# Mutations in a minibinder against TsaE

The target is tRNA threonylcarbamoyladenosine biosynthesis protein TsaE from Alphaproteobacteria.

Target sequence: MSAGAAEMDTAGLRLKDLVATQALAQRLAPLLRRGDVLALGGDLGAGKTTFAQFLLQALGVEGDITSPTFTLVQVYETARFPVYHFDWYRLKAPQEVEEIGFDEACAEGVAVVEWPEKAAAYLPRDSLSLRFFLDQDGAHRVRIEATGQWVHRLEEMPNADGS

Starting binder sequence: SREALERAIERLRRALPGLLLAYAKAHGRVAQAIREGSSSRLEEVAREIVRLARERPELFDLIVEALLLDGDPRIREFARYVEREARR

Folding the sequences together gives this model.
């Protein structure tokens, strides 16, 4: 494997503006199924919450979508399944994931988790990982890492060459 | 206020495993029913919460306190309705 391939994986997808972030959410939403976990990693301000909001909107959630940073979890009803939006930033210990009902959420619907590194051991192995970051030029990027079922499912994602 | 809601959320989290999620699910169902204009779905959630008042009044109080602190005045009015129904 050449260094160029590794650099491509590290570079991730460019999200040049909010329209690009919204388009990614719109392409991913149809692939979601009950029981899925989306792990949204990355630094503060890198785009995690913005993506989560666009994803919820793509799933049909209307009205104000607020960050669950202080409430720890917000639940959104949709036509397809409930969506459980978690923010683990304020967890003091990983075991608190059990207290906020993460296992039940995963059994009943789709979990979208911000700051997954706070309790990484609690994430299912087949979670879809989206890591948001700013590159050296300040451009927003996302690296998508898939295992198991997601490797095949992402091949079905609508074409997003953007142009 | 945000601070008051945060304290109410912490009380829900500490009181019983799963209670915070139960509150969040009830909140989500109420918010959706309001958006749809569905009085029947609002009544369904209200009956579930009112039933809790008889069986576990301490848990009922925690859930309703958090709903009363919601930023949406329509959810706060729902919480007041639930309080009234629980006293009947």
């Amino acid at each position: 494997m050449s260094a160029g391939a590794a650099e491509m994986d590290t570079a991730g997808l460019r999200l040049k503006d909010l329209v690009a972030t919204q388009a990614l959410a719109q392409r991913l939403a149809p692939l979601l199924r009950r029981g899925d976990v989306l792990a949204l990693g990355g630094d503060l301000g890198a785009g995690k919450t913005t993506f989560a909001q666009f994803l919820l909107q793509a799933l049909g959630v209307e009205g104000d979508i607020t960050s669950p940073t202080f409430t720890l979890v917000q639940v959104y009803e949709t036509a397809r399944f409930p969506v459980y939006h978690f923010d683990w930033y304020r967890l003091k210990a990983p075991q608190e994931v059990e207290e906020i009902g993460f296992d039940e959420a995963c059994a009943e619907g789709v979990a979208v988790v911000e700051w997954p590194e706070k309790a990484a051991a609690y994430l299912p192995r087949d979670s879809l990982s989206l890591r948001f970051f700013l590159d050296q030029d300040g451009a927003h990027r996302v690296r998508i890492e898939a295992t198991g079922q997601w490797v095949h499912r992402l091949e079905e994602m609508p074409n997003a060459d953007g142009s | 206020s945000r601070e008051a809601l945060e304290r109410a959320i912490e009380r829900l989290r500490r009181a019983l495993p799963g209670l915070l999620l139960a509150y969040a699910k009830a909140h989500g169902r109420v918010a959706q029913a309001i958006r749809e204009g569905s009085s029947s779905r609002l009544e369904e959630v209200a009956r579930e919460i009112v039933r809790l008042a008889r069986e576990r009044p301490e848990l009922f109080d925690l859930i309703v306190e958090a709903l009363l602190l919601d930023g949406d005045p329509r959810i706060r009015e729902f919480a007041r309705y639930v309080e009234r129904e629980a006293r009947r």

All structures and binding outcomes here are computed predictions, and none comes from an experiment.

## Step 1: L16A/V30A/E43R

Binder residues Leu16 (loop), Val30 (helix 2) and Glu43 (helix 3) have no stable contact with the target. The predicted effect of mutating them is neutral, and the starting design remains the baseline. The replacements also stay out of contact, which probably explains the tolerance.

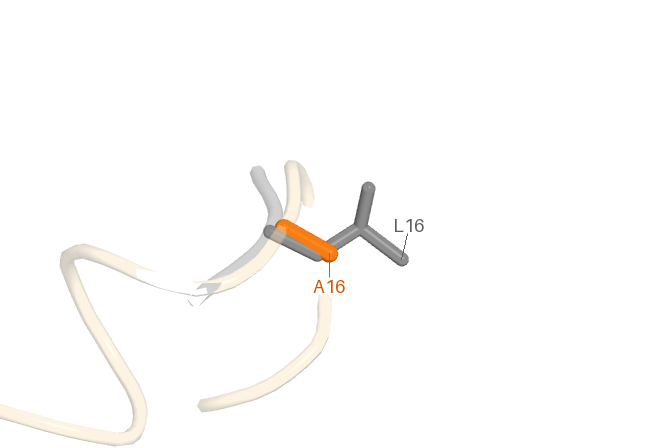
L16A, old side chain in gray and new in orange, with no target residue (blue in close-ups) near enough to draw. The close-ups each come from a single predicted structure, whose polar contacts are dashed; the text counts only contacts that most of the models share.

## Step 2: R35H

Arg35, on binder helix 2, rests against target Glu62. With histidine here, the modelled interface improves, and R35H enters the baseline. His35 hydrogen-bonds to Glu62 and lies against both it and Gly63, suggesting that the compact ring fits this target loop better than a long, flexible arginine.

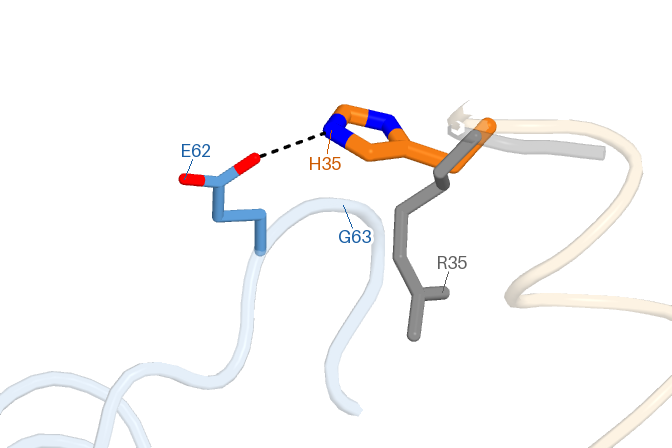
R35H beside target Glu62 and Gly63.

## Step 3: I9S/R13Y/L20Q

Binder Ile9 touches target Thr71 and Leu72, Arg13 pairs with target Glu99 and contacts Ile100, and Leu20 covers target Leu72, Val73 and Ile100. The predicted effect is strongly negative. The binder can no longer be placed reliably, plausibly because two hydrophobic side chains and a complementary charge disappear together.

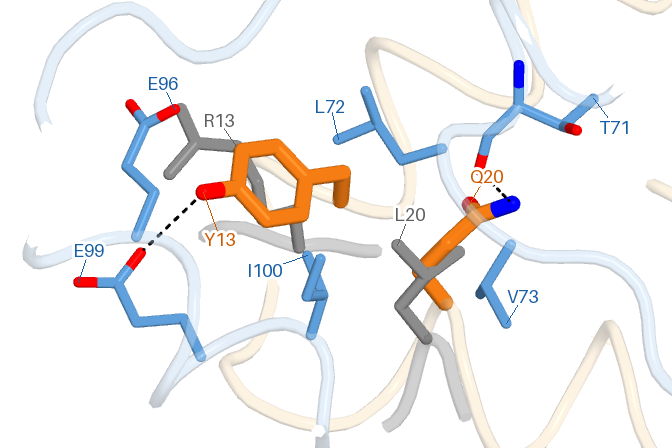
R13Y and L20Q near target Leu72, Val73, Glu99 and Ile100.

## Step 4: L20V/L21F/K25L

On binder helix 2, Leu20 contacts target Leu72, Val73 and Ile100, while Leu21 meets target Val73, Tyr84, Gly101 and Glu104. Binder Lys25 lies across target Val75 and Tyr84, forming salt bridges with Glu104 and Glu108. The modelled interface deteriorates.

Phe21 stays against the target, but Val20 only grazes target Thr71, and Leu25 retains only target Val75. Binder Arg13 also loses its salt bridge, although Glu10 gains one with target Lys92. Shorter reach at position 20 and lost charge at 25 are likely contributors.

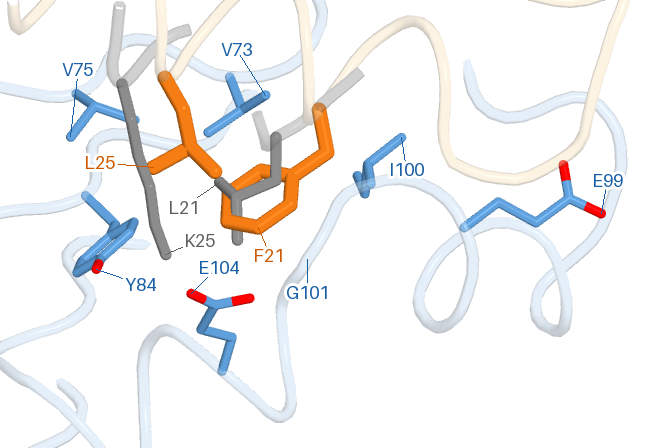
L21F and K25L with target Val73, Val75, Tyr84 and Glu104.

## Step 5: H35R/L42A/E55G

Binder His35 hydrogen-bonds to target Glu62, whereas Leu42 and Glu55, on helix 3, make no lasting target contact. Here the modelled interface deteriorates sharply. Arg35 touches Glu62 without the hydrogen bond. Since the loss exceeds the gain in step 2, the alanine and glycine may also destabilize the binder's fold.

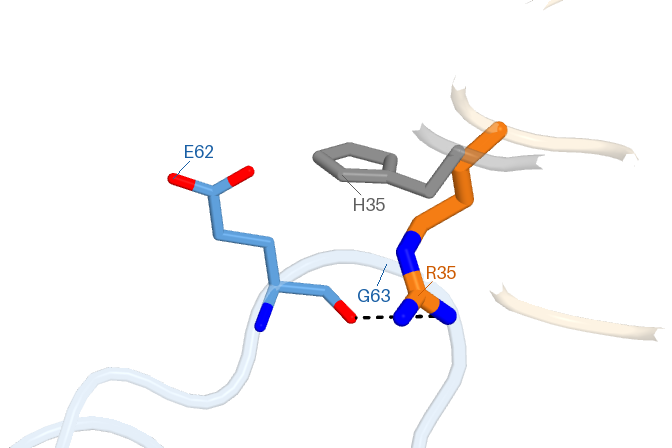
H35R next to target Glu62 and Gly63.

## Step 6: R2M/R13E/L21T

Binder Arg2 leans on target Phe70, Arg13 pairs with target Glu99, and Leu21 sits against target Val73 and Tyr84. These mutations have a large negative predicted effect, leaving no dependable binding geometry. Glu13 would probably be repelled by the target's glutamates, and threonine offers less nonpolar surface than leucine.

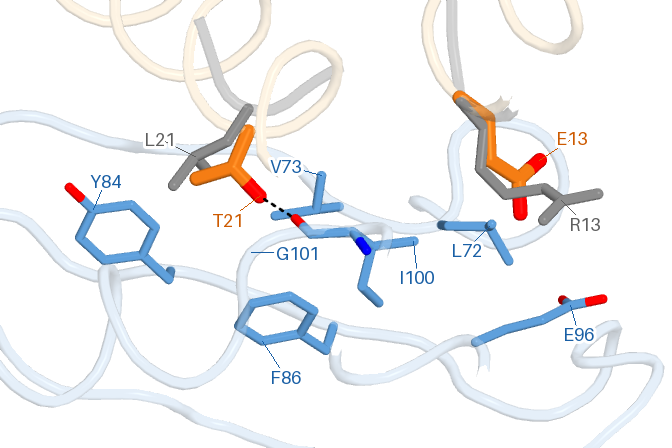
L21T and R13E among target Val73, Tyr84, Glu96 and Ile100.

## Step 7: L5F/L21I/I49L

In the binder, Leu5 brushes target Thr71, Leu21 contacts the target patch around Val73 and Tyr84, and Ile49 on helix 3 has no steady partner. The predicted effect is negative. Phe5 meets Thr71 more fully, Ile21 keeps leucine's partners and Leu49 gains none, so the contacts do not explain the decline.

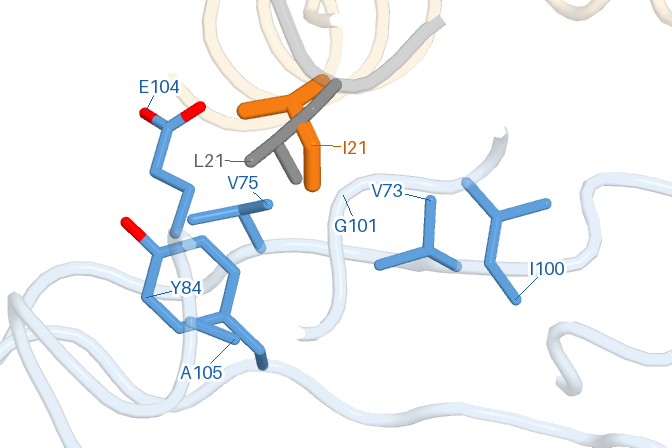
L21I with target Val73, Tyr84, Gly101 and Glu104.

## Step 8: E6V/L21W/A24W

Binder Glu6 touches target Phe70, while binder Leu21 and Ala24 both face target Val73. The modelled interface deteriorates severely, and no credible docked arrangement emerges. Two tryptophans a helical turn apart may be too bulky for helix 2 to lie against the target strand.

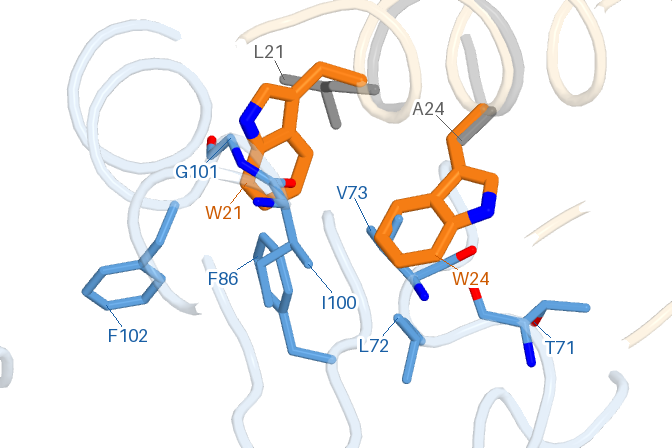
L21W and A24W, overlaid on the baseline pose, near target Val73, Phe86 and Ile100.

## Step 9: R2L

Arg2, at the start of binder helix 1, lies against target Phe70. The modelled interface is essentially unchanged, and the baseline keeps arginine. Leu2 makes the same contact, suggesting that the aromatic ring needs only a hydrocarbon neighbour.

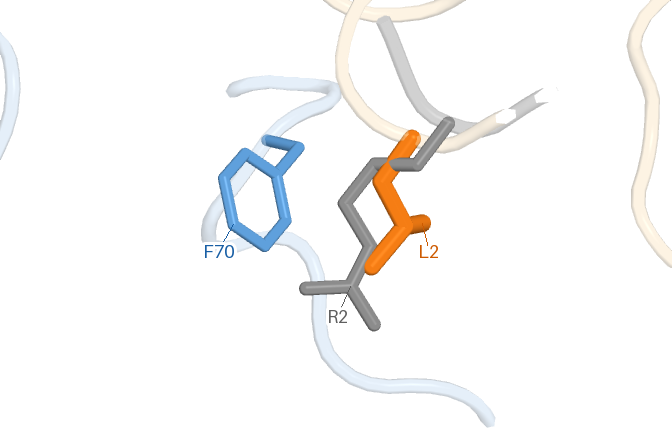
R2L beside target Phe70.

## Step 10: I9M/R13Q/L21E

Binder Ile9 contacts target Thr71 and Leu72, Arg13 engages target Glu99 and Ile100, and Leu21 reaches from target Val73 to Glu104. The predicted effect is strongly negative, with the binder's position left uncertain. Removing a positive charge and placing a carboxylate at a hydrophobic patch rimmed by acids probably both hurt.

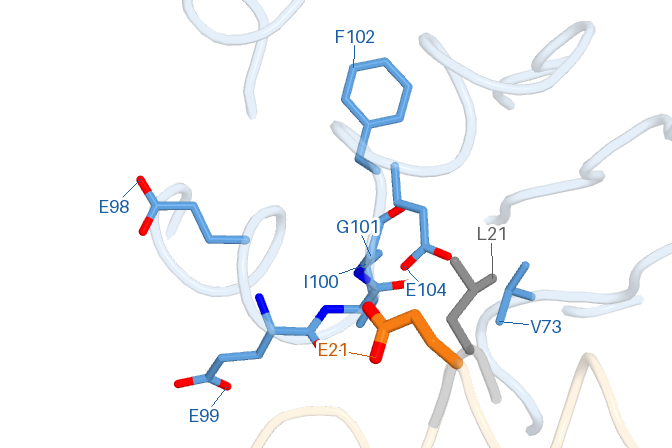
L21E, superimposed on the baseline pose, near target Val73, Glu99, Ile100 and Glu104.

## Step 11: R2I/L5S/K25M

Binder Arg2 and Leu5 lie by target Phe70 and Thr71, respectively, and Lys25 pairs with target Glu104 and Glu108. The modelled interface deteriorates greatly. Ile2 and Ser5 disengage, Met25 only skims target Val75 and Tyr84, and binder Arg13 loses its salt bridge and nears the target's positive Lys92. As in step 4, a neutral residue at 25 may weaken the anchoring of helix 2.

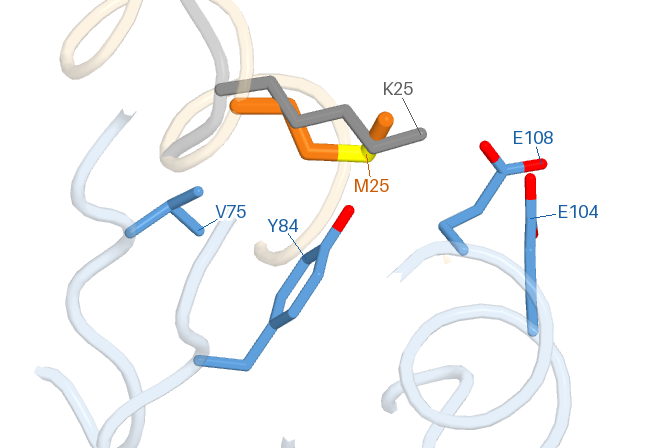
K25M with target Val75, Tyr84, Glu104 and Glu108.

## Step 12: P17R/A31S/L59H

Binder Pro17 (loop), Ala31 (helix 2) and Leu59 (helix 4) lack persistent target contacts. The predicted effect is positive, and all three mutations join the baseline.

Arg17 forms a salt bridge with target Asp103. Binder Gly18 and Gln32 gain hydrogen bonds to the target backbone at Glu99 and Glu77, while His35 loses its hydrogen bond. As the only new residue touching the target, Arg17 is the likeliest contributor, though it is not tested alone.

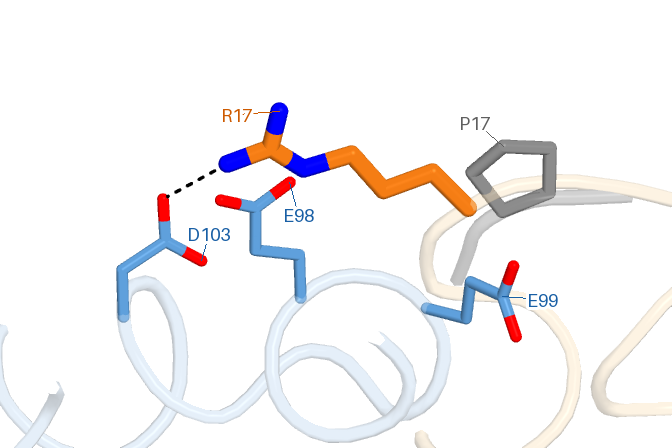
P17R near target Glu98, Glu99 and Asp103.

## Step 13: R17A/G18T/L21M

Binder Arg17 pairs with target Asp103, Gly18 bonds to the backbone of target Glu99, and Leu21's target partners include Val73 and Ala105. The modelled interface deteriorates sharply. All these interactions vanish, and the binder shifts, releasing target Phe70. Losing both charge and glycine flexibility in the loop may underlie the movement.

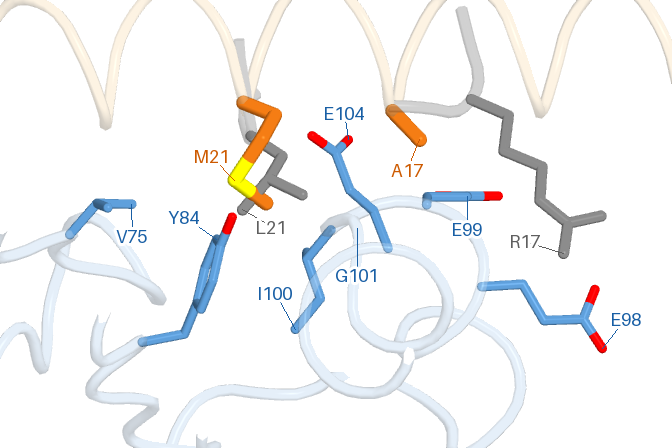
L21M and R17A with target Tyr84, Glu99, Gly101 and Glu104.

## Step 14: R17P/G28L/H35R

Binder Arg17 engages target Asp103, Gly28 on helix 2 grazes target Val75, and His35 rests on target Glu62 and Gly63. A large negative predicted effect follows. Leu28 reaches target Val75, Tyr76 and Glu77, but Pro17 and Arg35 make only faint contact, and binder Ala24 leaves target Val73. Beyond the lost salt bridge, the leucine may prop helix 2 away from the strand.

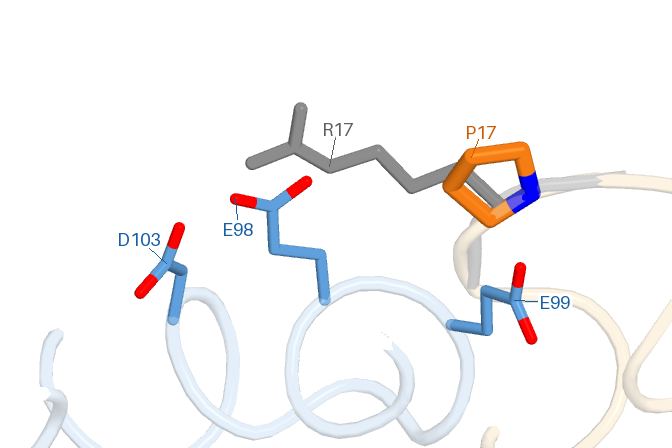
R17P near target Glu98, Glu99 and Asp103.

## Step 15: R2S/R13H/L20M

Binder Arg2 touches target Phe70, Arg13 now pairs with target Glu96 and Glu99, and Leu20 covers target Leu72 and Ile100. The predicted effect is strongly negative, and no well-defined complex results. Histidine, short and mostly neutral, probably cannot sustain those salt bridges, although the other mutations may contribute.

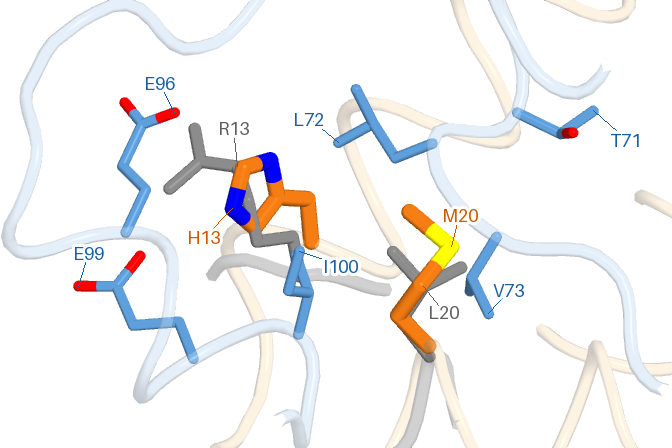
R13H and L20M among target Leu72, Glu96, Glu99 and Ile100.

## Step 16: L21I/H27R/E36A

Binder Leu21 contacts target Val73, Tyr84, Gly101, Glu104 and Ala105, while His27 and Glu36, also on binder helix 2, have no steady partners. The modelled interface improves, and the baseline takes all three mutations.

Ile21 sits among target Val73, Tyr84, Phe86 and Ile100, Arg27 brushes target Thr66 and Gln74, and Ala36 stays clear. Binder Glu10 pairs with target Lys92, and Arg17 hydrogen-bonds to the backbone of target Glu98, while binder Gly18 loses its bond. Because L21I accompanies a decline in step 7, the gain may depend on the altered loop or on a more positive binder facing an acidic surface.

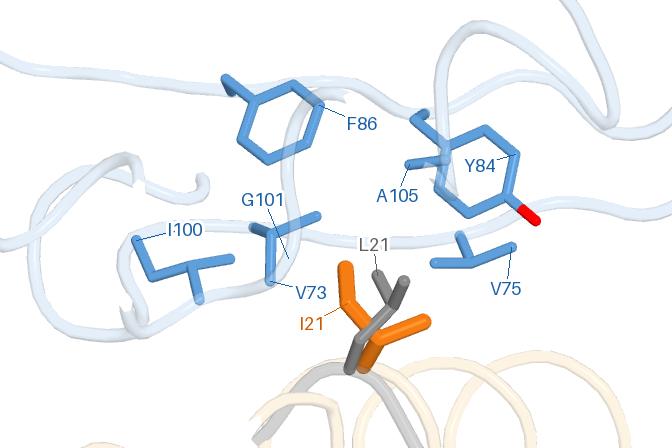
L21I with target Val73, Tyr84, Phe86 and Ile100.

## The design with P17R/L21I/H27R/A31S/R35H/E36A/L59H

The best design combines steps 2, 12 and 16. Its modelled interface is confidently placed and improves greatly on the start.

Final sequence: SREALERAIERLRRALRGLLIAYAKARGRVSQAIHAGSSSRLEEVAREIVRLARERPEHFDLIVEALLLDGDPRIREFARYVEREARR

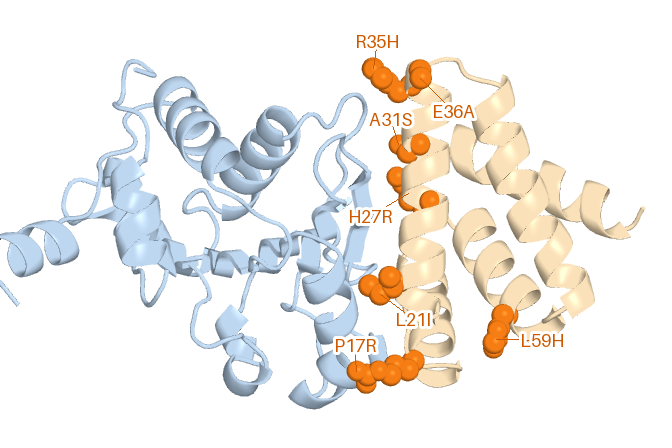
The final complex, with the target pale blue, the binder pale orange and side chains differing from the start as orange spheres.

## What TsaE wants from a binder

The predictions favor medium-sized aliphatic side chains at the centre: binder Ile9, Leu20 and leucine or isoleucine at 21, together covering target Leu72, Val73, Tyr84 and Ile100. Around them, they favor long, positive side chains: Arg13 for target Glu96 and Glu99, Arg17 for target Asp103 and Glu104, and Lys25 for target Glu108. At the edges, histidine is preferred to arginine at binder position 35, while position 2 accepts arginine or leucine.

The predictions argue against removing the positive charge at 13, 17 or 25, making 20 or 21 polar, and adding bulk at 21, 24 or 28. These cautions are inferred from combined mutations, since only positions 2 and 35 are tested alone.